User: How can a nanobody grip a patch where greasy side chains lie among backbone groups and charges that need polar partners? The target is galectin-3-binding protein B from Holothuria leucospilota.

Target: MTVEDVRLTDGFSNSSASGRVEVLFNREWGTVCNQGWDLVDANVVCRQLGYPAAIVTYRNSLFGEGSGLIWLTNVNCNGNELSLSECQHTKFAQPSCSHQQDVGVLCGGKNLLALPSIRASFLKVF

Starting nanobody: QVQLQESGGGLVQAGGSLRLSCAASGSSIIGKVVGWYRQAPGKQREFVAISYYEENYYAGSVKGRFTISRDNAKNTVYLQMNSLEPEDTAVYYCNVHEGDDEYWGQGTQVTVSA

Backbone model:
């Protein structure tokens, strides 16, 4: 079983580029534990979502505690991976982690074509 | 290594305003994510506002009432707090993020009386 998808949840207002990292595994959304988590891992998540990189990563449930299962811990990406599923990790983090350890990211370097509607008026002006 | 010192907290009546300042030293805040967080007694620390270059982001509970700004020449971050409510009572912390590194001030108390 592999990680099927990734999303950012409960991010900053008017930004789809930030939030708690959640992964779809076994047909259920769950969170990622901060053990072993660093900016290299966050970069892979942001690139998987269509951003060139992460600006910062958050390790202590800044975007709120998730619900459900904590799917991943000890995520250890090399930095070249196309998706989080290709990184070394441990599944089923629940016994050793709590939702107070849920990670989050702010992705940066937005592609103007990939922005939702927030930049539409900016493009009209320029 | 960034060192942060908050100021401007105090006691204010509901409906009032305060302006918090956060003076940074040791490194420039340019290009970094700077922000304000708060912690009320018995609660987790929560996001209030952040600024990254020209982009500002706010918690839903403060949007329209609070404004984050920065003065890069003074290496200082501000939080203008208007229409204060008793629920805004907390210790307010300044924060600077650069990649994996995060720096926190010691906090400044804001108390909003009914």
């Amino acid at each position: 079983m592999t990680v099927e998808d990734v999303r950012l949840t409960d991010g900053f207002s008017n930004s789809s580029a930030s939030g708690r990292v959640e992964v779809l595994f076994n047909r259920e959304w769950g969170t990622v534990c901060n053990q072993g988590w660093d900016l290299v891992d966050a970069n892979v998540v942001c690139r998987q979502l269509g951003y060139p990189a992460a600006i910062v990563t958050y390790r202590n449930s800044l975007f709120g505690e998730g619900s459900g299962l904590i799917w991943l811990t000890n995520v250890n990406c090399n930095g070249n991976e196309l998706s989080l599923s290709e990184c070394q990790h441990t599944k089923f983090a629940q016994p050793s982690c709590s939702h107070q350890q849920d990670v989050g990211v702010l992705c940066g370097g937005k592609n103007l074509l990939a922005l939702p509607s927030i930049r539409a008026s900016f493009l009209k002006v320029f | 290594q960034v060192q942060l010192q908050e100021s401007g907290g105090g006691l204010v009546q509901a409906g009032g305003s305060l302006r918090l300042s956060c003076a940074a030293s040791g490194s420039s805040i340019i290009g970094k994510v700077v922000g304000w967080y708060r912690q009320a007694p018995g609660k987790q620390r929560e996001f209030v506002a952040i600024s990254y270059y020209e982009e500002n982001y706010y918690a839903g509970s403060v949007k329209g009432r609070f404004t984050i700004s920065r003065d890069n020449a003074k290496n200082t971050v501000y939080l203008q707090m208007n229409s204060l409510e008793p629920e805004d009572t907390a210790v307010y912390y300044c924060n600077v993020h650069e990649g994996d590194d995060e720096y926190w001030g010691q906090g400044t108390q804001v108390t909003v009386s009914a």

Advisor: It must cover the target's Phe12, Ile55, Val56 and Tyr58 while replacing the hydrogen bonds that nearby polar groups make with water. All structures and outcomes here are computed, not measured. Numbering runs sequentially along each chain, without an antibody scheme.

User: The binder's Tyr57, in CDR2, rests against target Phe12 and Ser15. What does Tyr57→Trp do?

Advisor: Predicted affinity increases, and this mutant becomes the working design. Trp57 contacts target Phe12 and Ser13, although binder Gln44 loses its hydrogen bond to target Glu65. The broader ring probably covers Phe12 better.

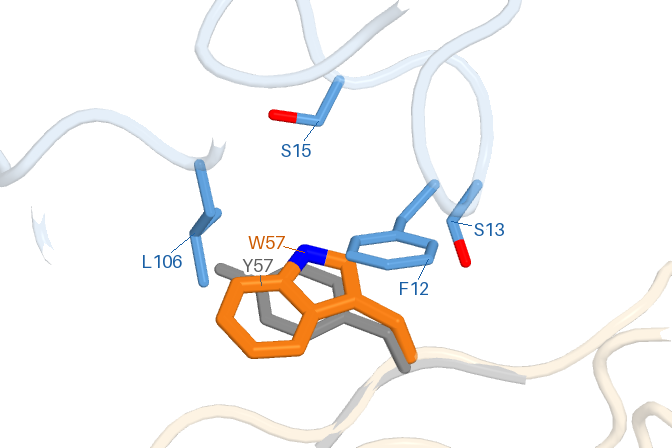
Tyr57→Trp, with the old side chain in gray, the new in orange, and target Phe12, Ser13, Ser15 and Leu106 in blue. Here and below, any dashes link polar atoms that lie close in one sampled model; the text goes by what most predictions agree on, which may be fewer bonds.

User: Tyr52, also in CDR2, lies against target Ile55. What about Tyr52→Ile?

Advisor: It is predicted to be very harmful, and no reliable bound arrangement emerges. A shorter, branched side chain may be unable to replace the ring's flat surface.

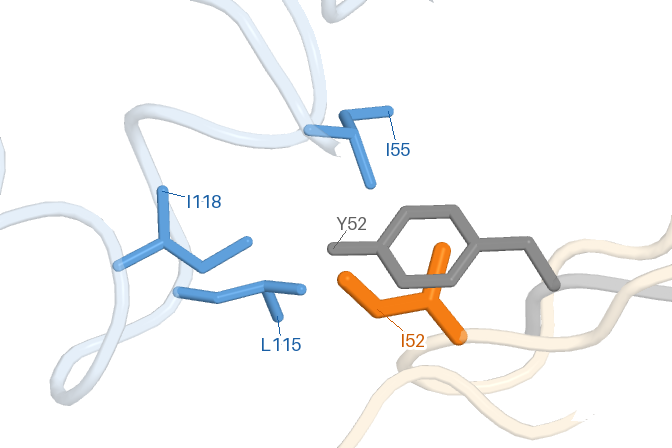
Tyr52→Ile, with target Ile55, Leu115 and Ile118.

User: In CDR1, Val33 touches target Val56. How does Val33→Leu fare?

Advisor: Predicted affinity decreases. Leucine still reaches Val56, but binder His97 and Gly99 lose their hydrogen bonds to the target's Thr57 backbone, and Trp57 leaves target Ser13. The extra bulk may push CDR3 off that strand.

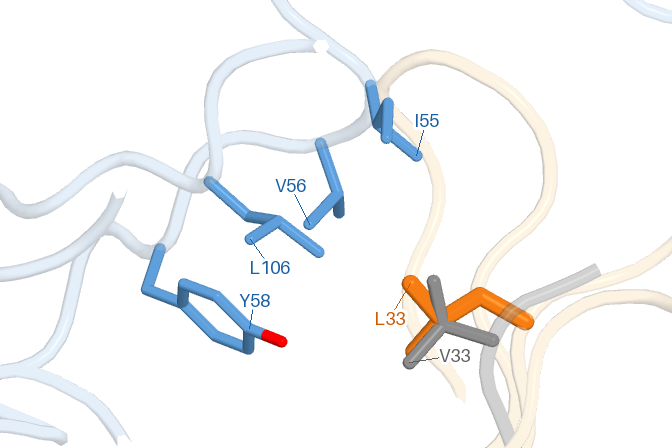
Val33→Leu, with target Ile55, Val56, Tyr58 and Leu106.

User: And Val33→Ile, at that same contact?

Advisor: It comes out far behind in the prediction. Isoleucine touches target Ile55 as well as Val56, and binder Gln44 regains its bond, but Gly99 parts from target Thr57 and Trp57 from target Ser13. Crowding is again plausible, though the contacts don't explain the size of the drop.

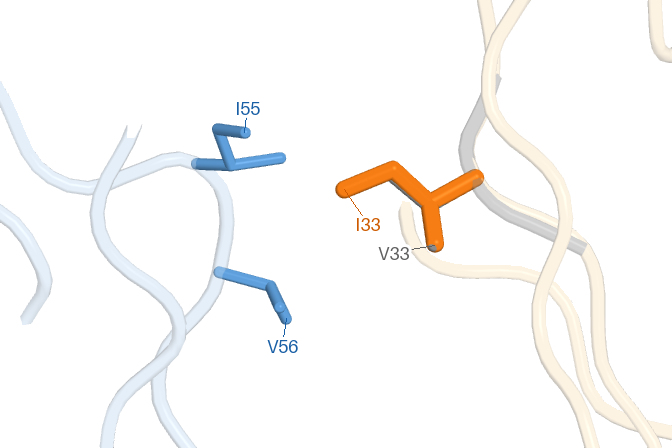
Val33→Ile, overlaid beside target Ile55 and Val56.

User: What about Val33→Ile/Glu102→Pro? Glu102, in CDR3, only grazes target Asn60.

Advisor: Predicted affinity decreases sharply, leaving no dependable model of the complex. Proline could constrain the loop, but Ile33 was already very costly alone, so proline's share is unknown.

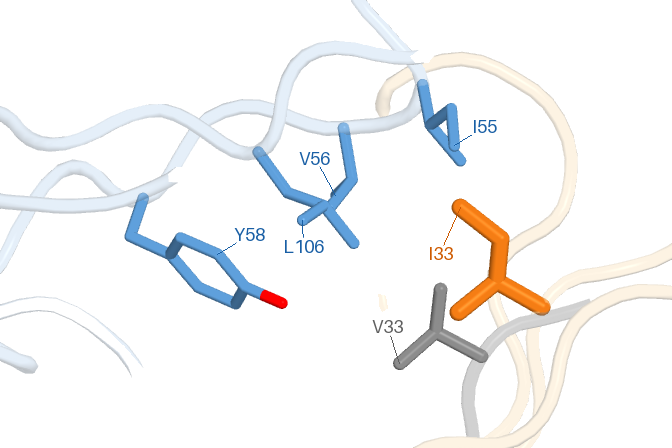
The Val33→Ile edit of this pair, with target Ile55, Val56, Tyr58 and Leu106.

User: CDR3's Gly99 bonds backbone to backbone with target Thr57. What happens with Gly99→Ile?

Advisor: The edit is predicted to be harmful. The binder shifts, Ile99 merely brushes target Leu39, and both the backbone bond and Trp57's contact with target Ser13 disappear. Branching close to the backbone may suit this loop poorly.

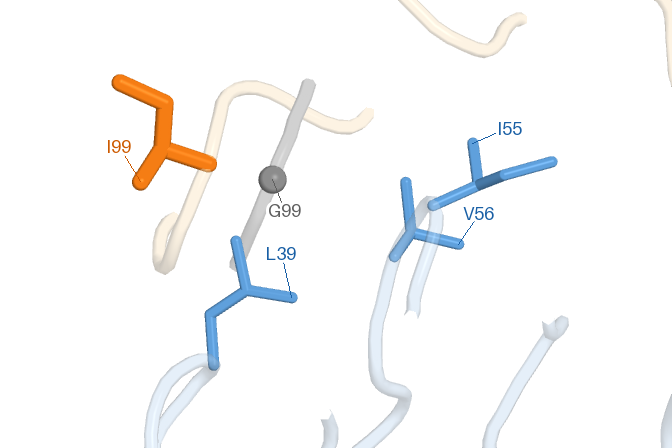
Gly99→Ile, with target Leu39, Ile55 and Val56.

User: Nearby, His97 sits against target Val56 and Tyr58 and bonds to the Thr57 backbone. What of His97→Tyr?

Advisor: This mutant comes out behind in the prediction. Tyrosine keeps both packing partners, but neither it nor Gly99 bonds to target Thr57, and Trp57 loses target Ser13. The larger ring probably holds the loop away.

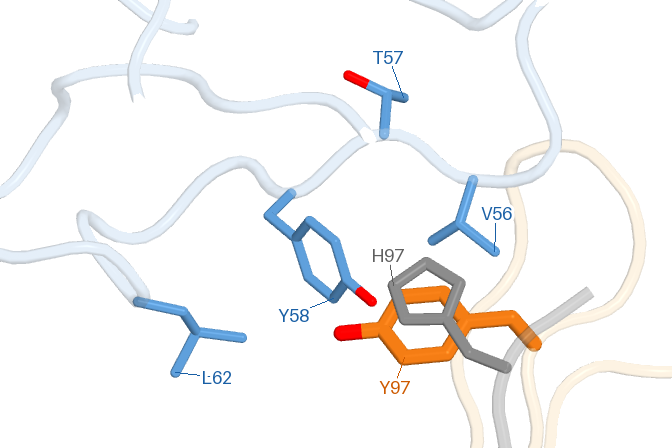
His97→Tyr, with target Val56, Thr57, Tyr58 and Leu62.

User: Trp57→Tyr/His97→Arg changes that histidine along with the ring on target Phe12 and Ser13. How does it compare?

Advisor: Predicted affinity decreases. Arg97 retains histidine's contacts, and Tyr57 meets target Phe12, Ser15 and Leu106. The binder moves, gaining contacts with target Leu62 and Asn14 but losing Val33's packing and the backbone bonds from its own Tyr58 and Gly99. Undoing the tryptophan probably contributes, so arginine's effect is unclear.

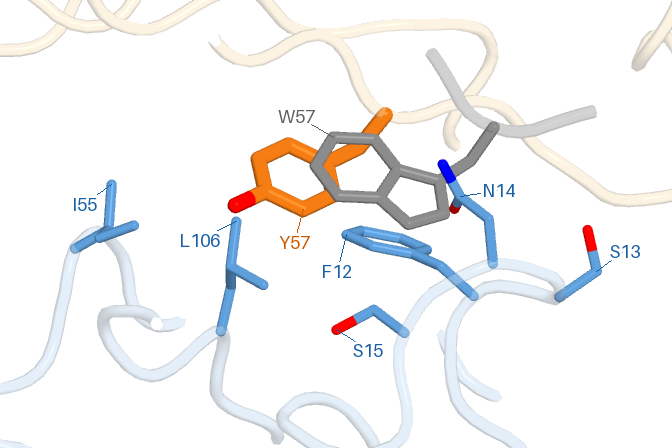
The Trp57→Tyr edit, with target residues including Phe12, Ser15 and Leu106.

User: CDR3's Asp100 forms a salt bridge with target Arg59, touches Leu39 and hydrogen-bonds to both. What does Val33→Phe/Asp100→Gln do?

Advisor: The pair is predicted to be very harmful, and the binder finds no convincing placement. Glutamine removes the charge while phenylalanine adds bulk beside target Val56. Either could be responsible.

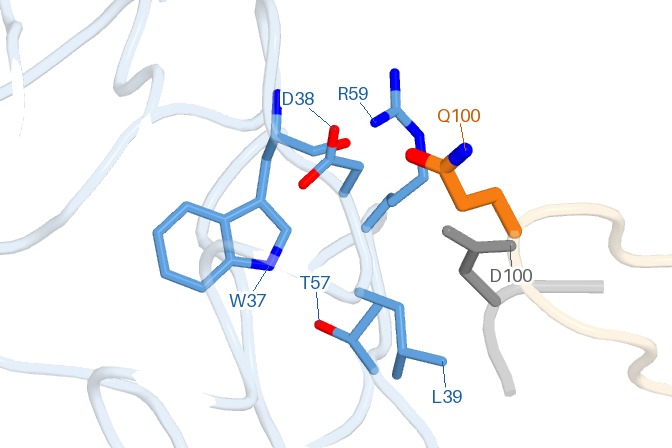
The Asp100→Gln edit, with target residues including Asp38, Leu39 and Arg59.

User: Ile50, in CDR2, touches target Phe12, and Gly99 pairs with target Thr57. What about Ile50→Thr/Gly99→Asp?

Advisor: It comes out ahead in the prediction, and both edits join Trp57 in the working design. Thr50 still touches Phe12, while Asp99 keeps the backbone bond and leans on target Leu39. Binder Val33 gains target Leu106, although Asp100 loses its bond to Leu39. The added packing may help, but neither edit can be credited alone.

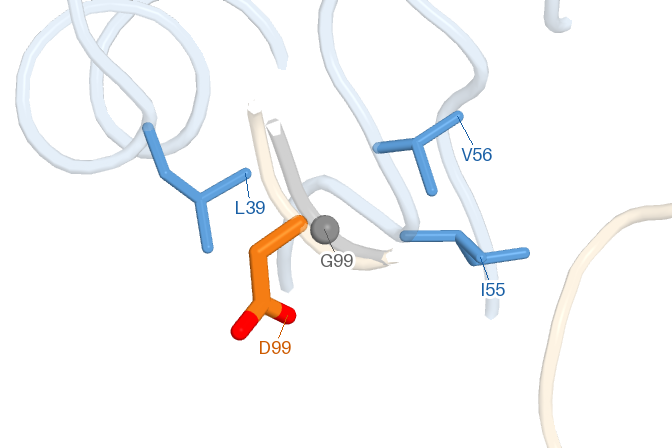
The Gly99→Asp edit, with target Leu39, Ile55 and Val56.

User: CDR2's Glu55 has no lasting target contact. Does Glu55→Asp matter?

Advisor: It is predicted to be harmless, but isn't carried forward. Aspartate finds no steady partner either, so shortening this side chain probably changes little.

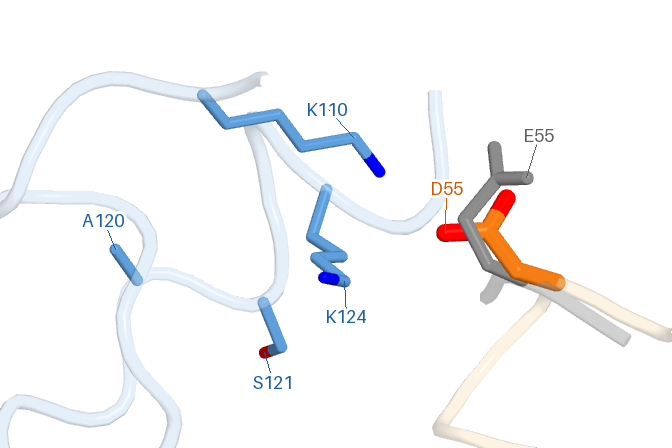
Glu55→Asp, with target Lys110, Ala120, Ser121 and Lys124.

User: Binder His97 still contacts target Val56, Tyr58 and the Thr57 backbone. What does His97→Ala do?

Advisor: Predicted affinity increases greatly, and Ala97 enters the working design. Alanine touches Val56 and Tyr58 without histidine's hydrogen bond. Binder Asp100 gains a backbone bond to target Arg59, while Glu102 loses a bond to target Asn60. A methyl group probably lets the loop settle more comfortably, consistent with the setbacks in mutants carrying tyrosine or arginine here.

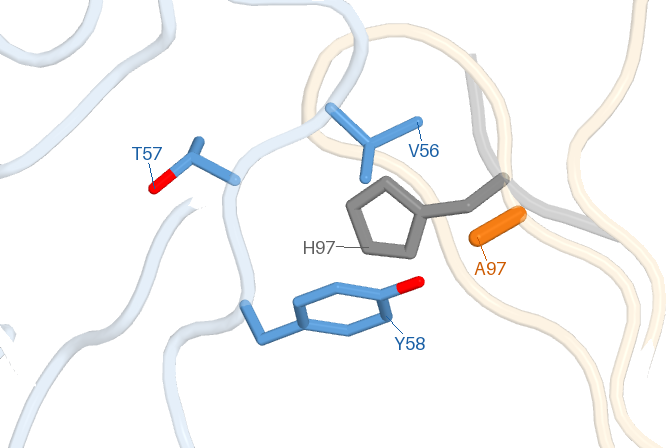
His97→Ala, with target Val56, Thr57 and Tyr58.

User: And Glu54→Ser, at a CDR2 position with no steady partner?

Advisor: Predicted affinity is about level, so the working design stays. Ser54 skims target Leu115 and Pro116, and binder Asp99 gains a salt bridge with target Lys110. Such a bridge may be worth little if exposed to water.

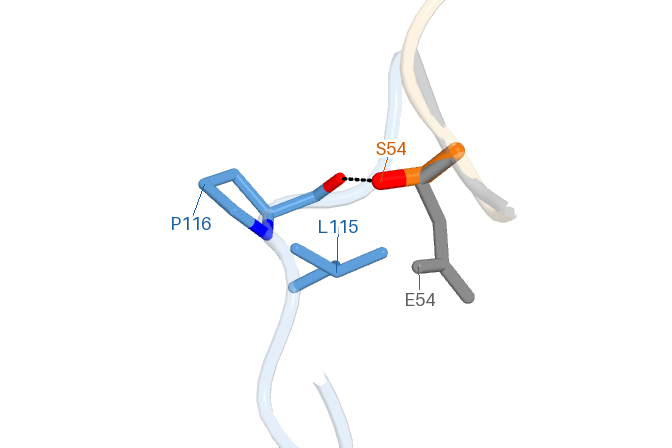
Glu54→Ser, overlaid beside target Leu115 and Pro116.

User: Binder Glu102 now lightly touches target Tyr58, Arg59, Asn60 and Leu62. What about Glu102→Ser?

Advisor: The edit is predicted to be harmless and is left out. Serine grazes only Tyr58, and binder Asp100 loses its backbone bond to Arg59. That suggests this bond alone doesn't explain the gain from Ala97.

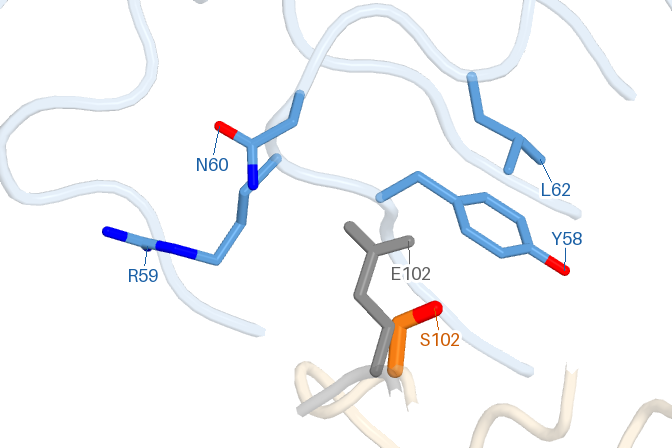
Glu102→Ser, with target Tyr58, Arg59, Asn60 and Leu62.

User: Back at the binder's unpartnered Glu54, how does Glu54→Asp fare?

Advisor: It comes out about even in the prediction, and glutamate stays. Aspartate also makes no lasting contact. Together with serine, this suggests that neither length nor charge matters much here.

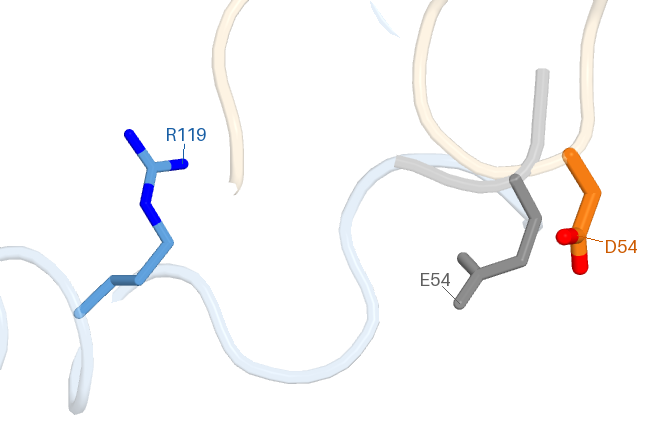
Glu54→Asp, with target Arg119.

User: CDR2's Tyr53 lacks a steady contact, while Asp99 meets target Leu39 and Thr57. What does Tyr53→Arg/Asp99→Asn do?

Advisor: Predicted affinity hardly moves, and neither edit is kept. Arg53 finds no stable partner, and Asn99 preserves the packing and backbone bond. Shape probably matters more than charge at position 99.

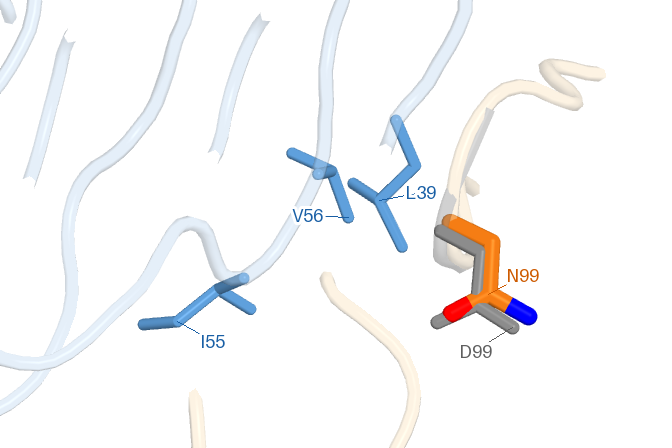
The Asp99→Asn edit, with target Leu39, Ile55 and Val56.

User: Which design is best overall?

Advisor: The mutant carrying Ile50→Thr/Tyr57→Trp/His97→Ala/Gly99→Asp comes out far ahead of the start in the prediction, with a confidently modelled interface.

Final nanobody: QVQLQESGGGLVQAGGSLRLSCAASGSSIIGKVVGWYRQAPGKQREFVATSYYEENWYAGSVKGRFTISRDNAKNTVYLQMNSLEPEDTAVYYCNVAEDDDEYWGQGTQVTVSA

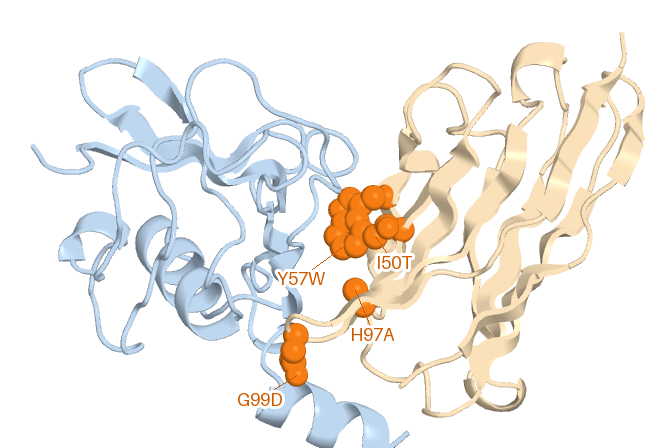
The whole final complex, with the target in pale blue, the binder in pale orange and side chains that differ from the start as orange spheres.

User: What does this target want from a binder?

Advisor: The predictions favor aromatic cover for its hydrophobic residues. Binder Trp57 joins Phe47 and Thr50 around target Phe12, Tyr52 covers target Ile55, and framework Tyr37 and Trp104 meet target Leu62.

Against target Val56, they favor small side chains: valine at binder position 33 and alanine at 97. Aspartate or asparagine at 99 can touch target Leu39 while pairing with the Thr57 backbone. Binder Asp100 supplies a charge for target Arg59, though its importance is never isolated, and the backbone of binder Tyr58 bonds to target Ser13.

Binder positions 53, 54 and 55 appear tolerant, and 102 accepts serine. The predictions argue against added bulk at 33 or 97, isoleucine at 52 or 99, and edits that pull the CDR3 backbone away from target Thr57.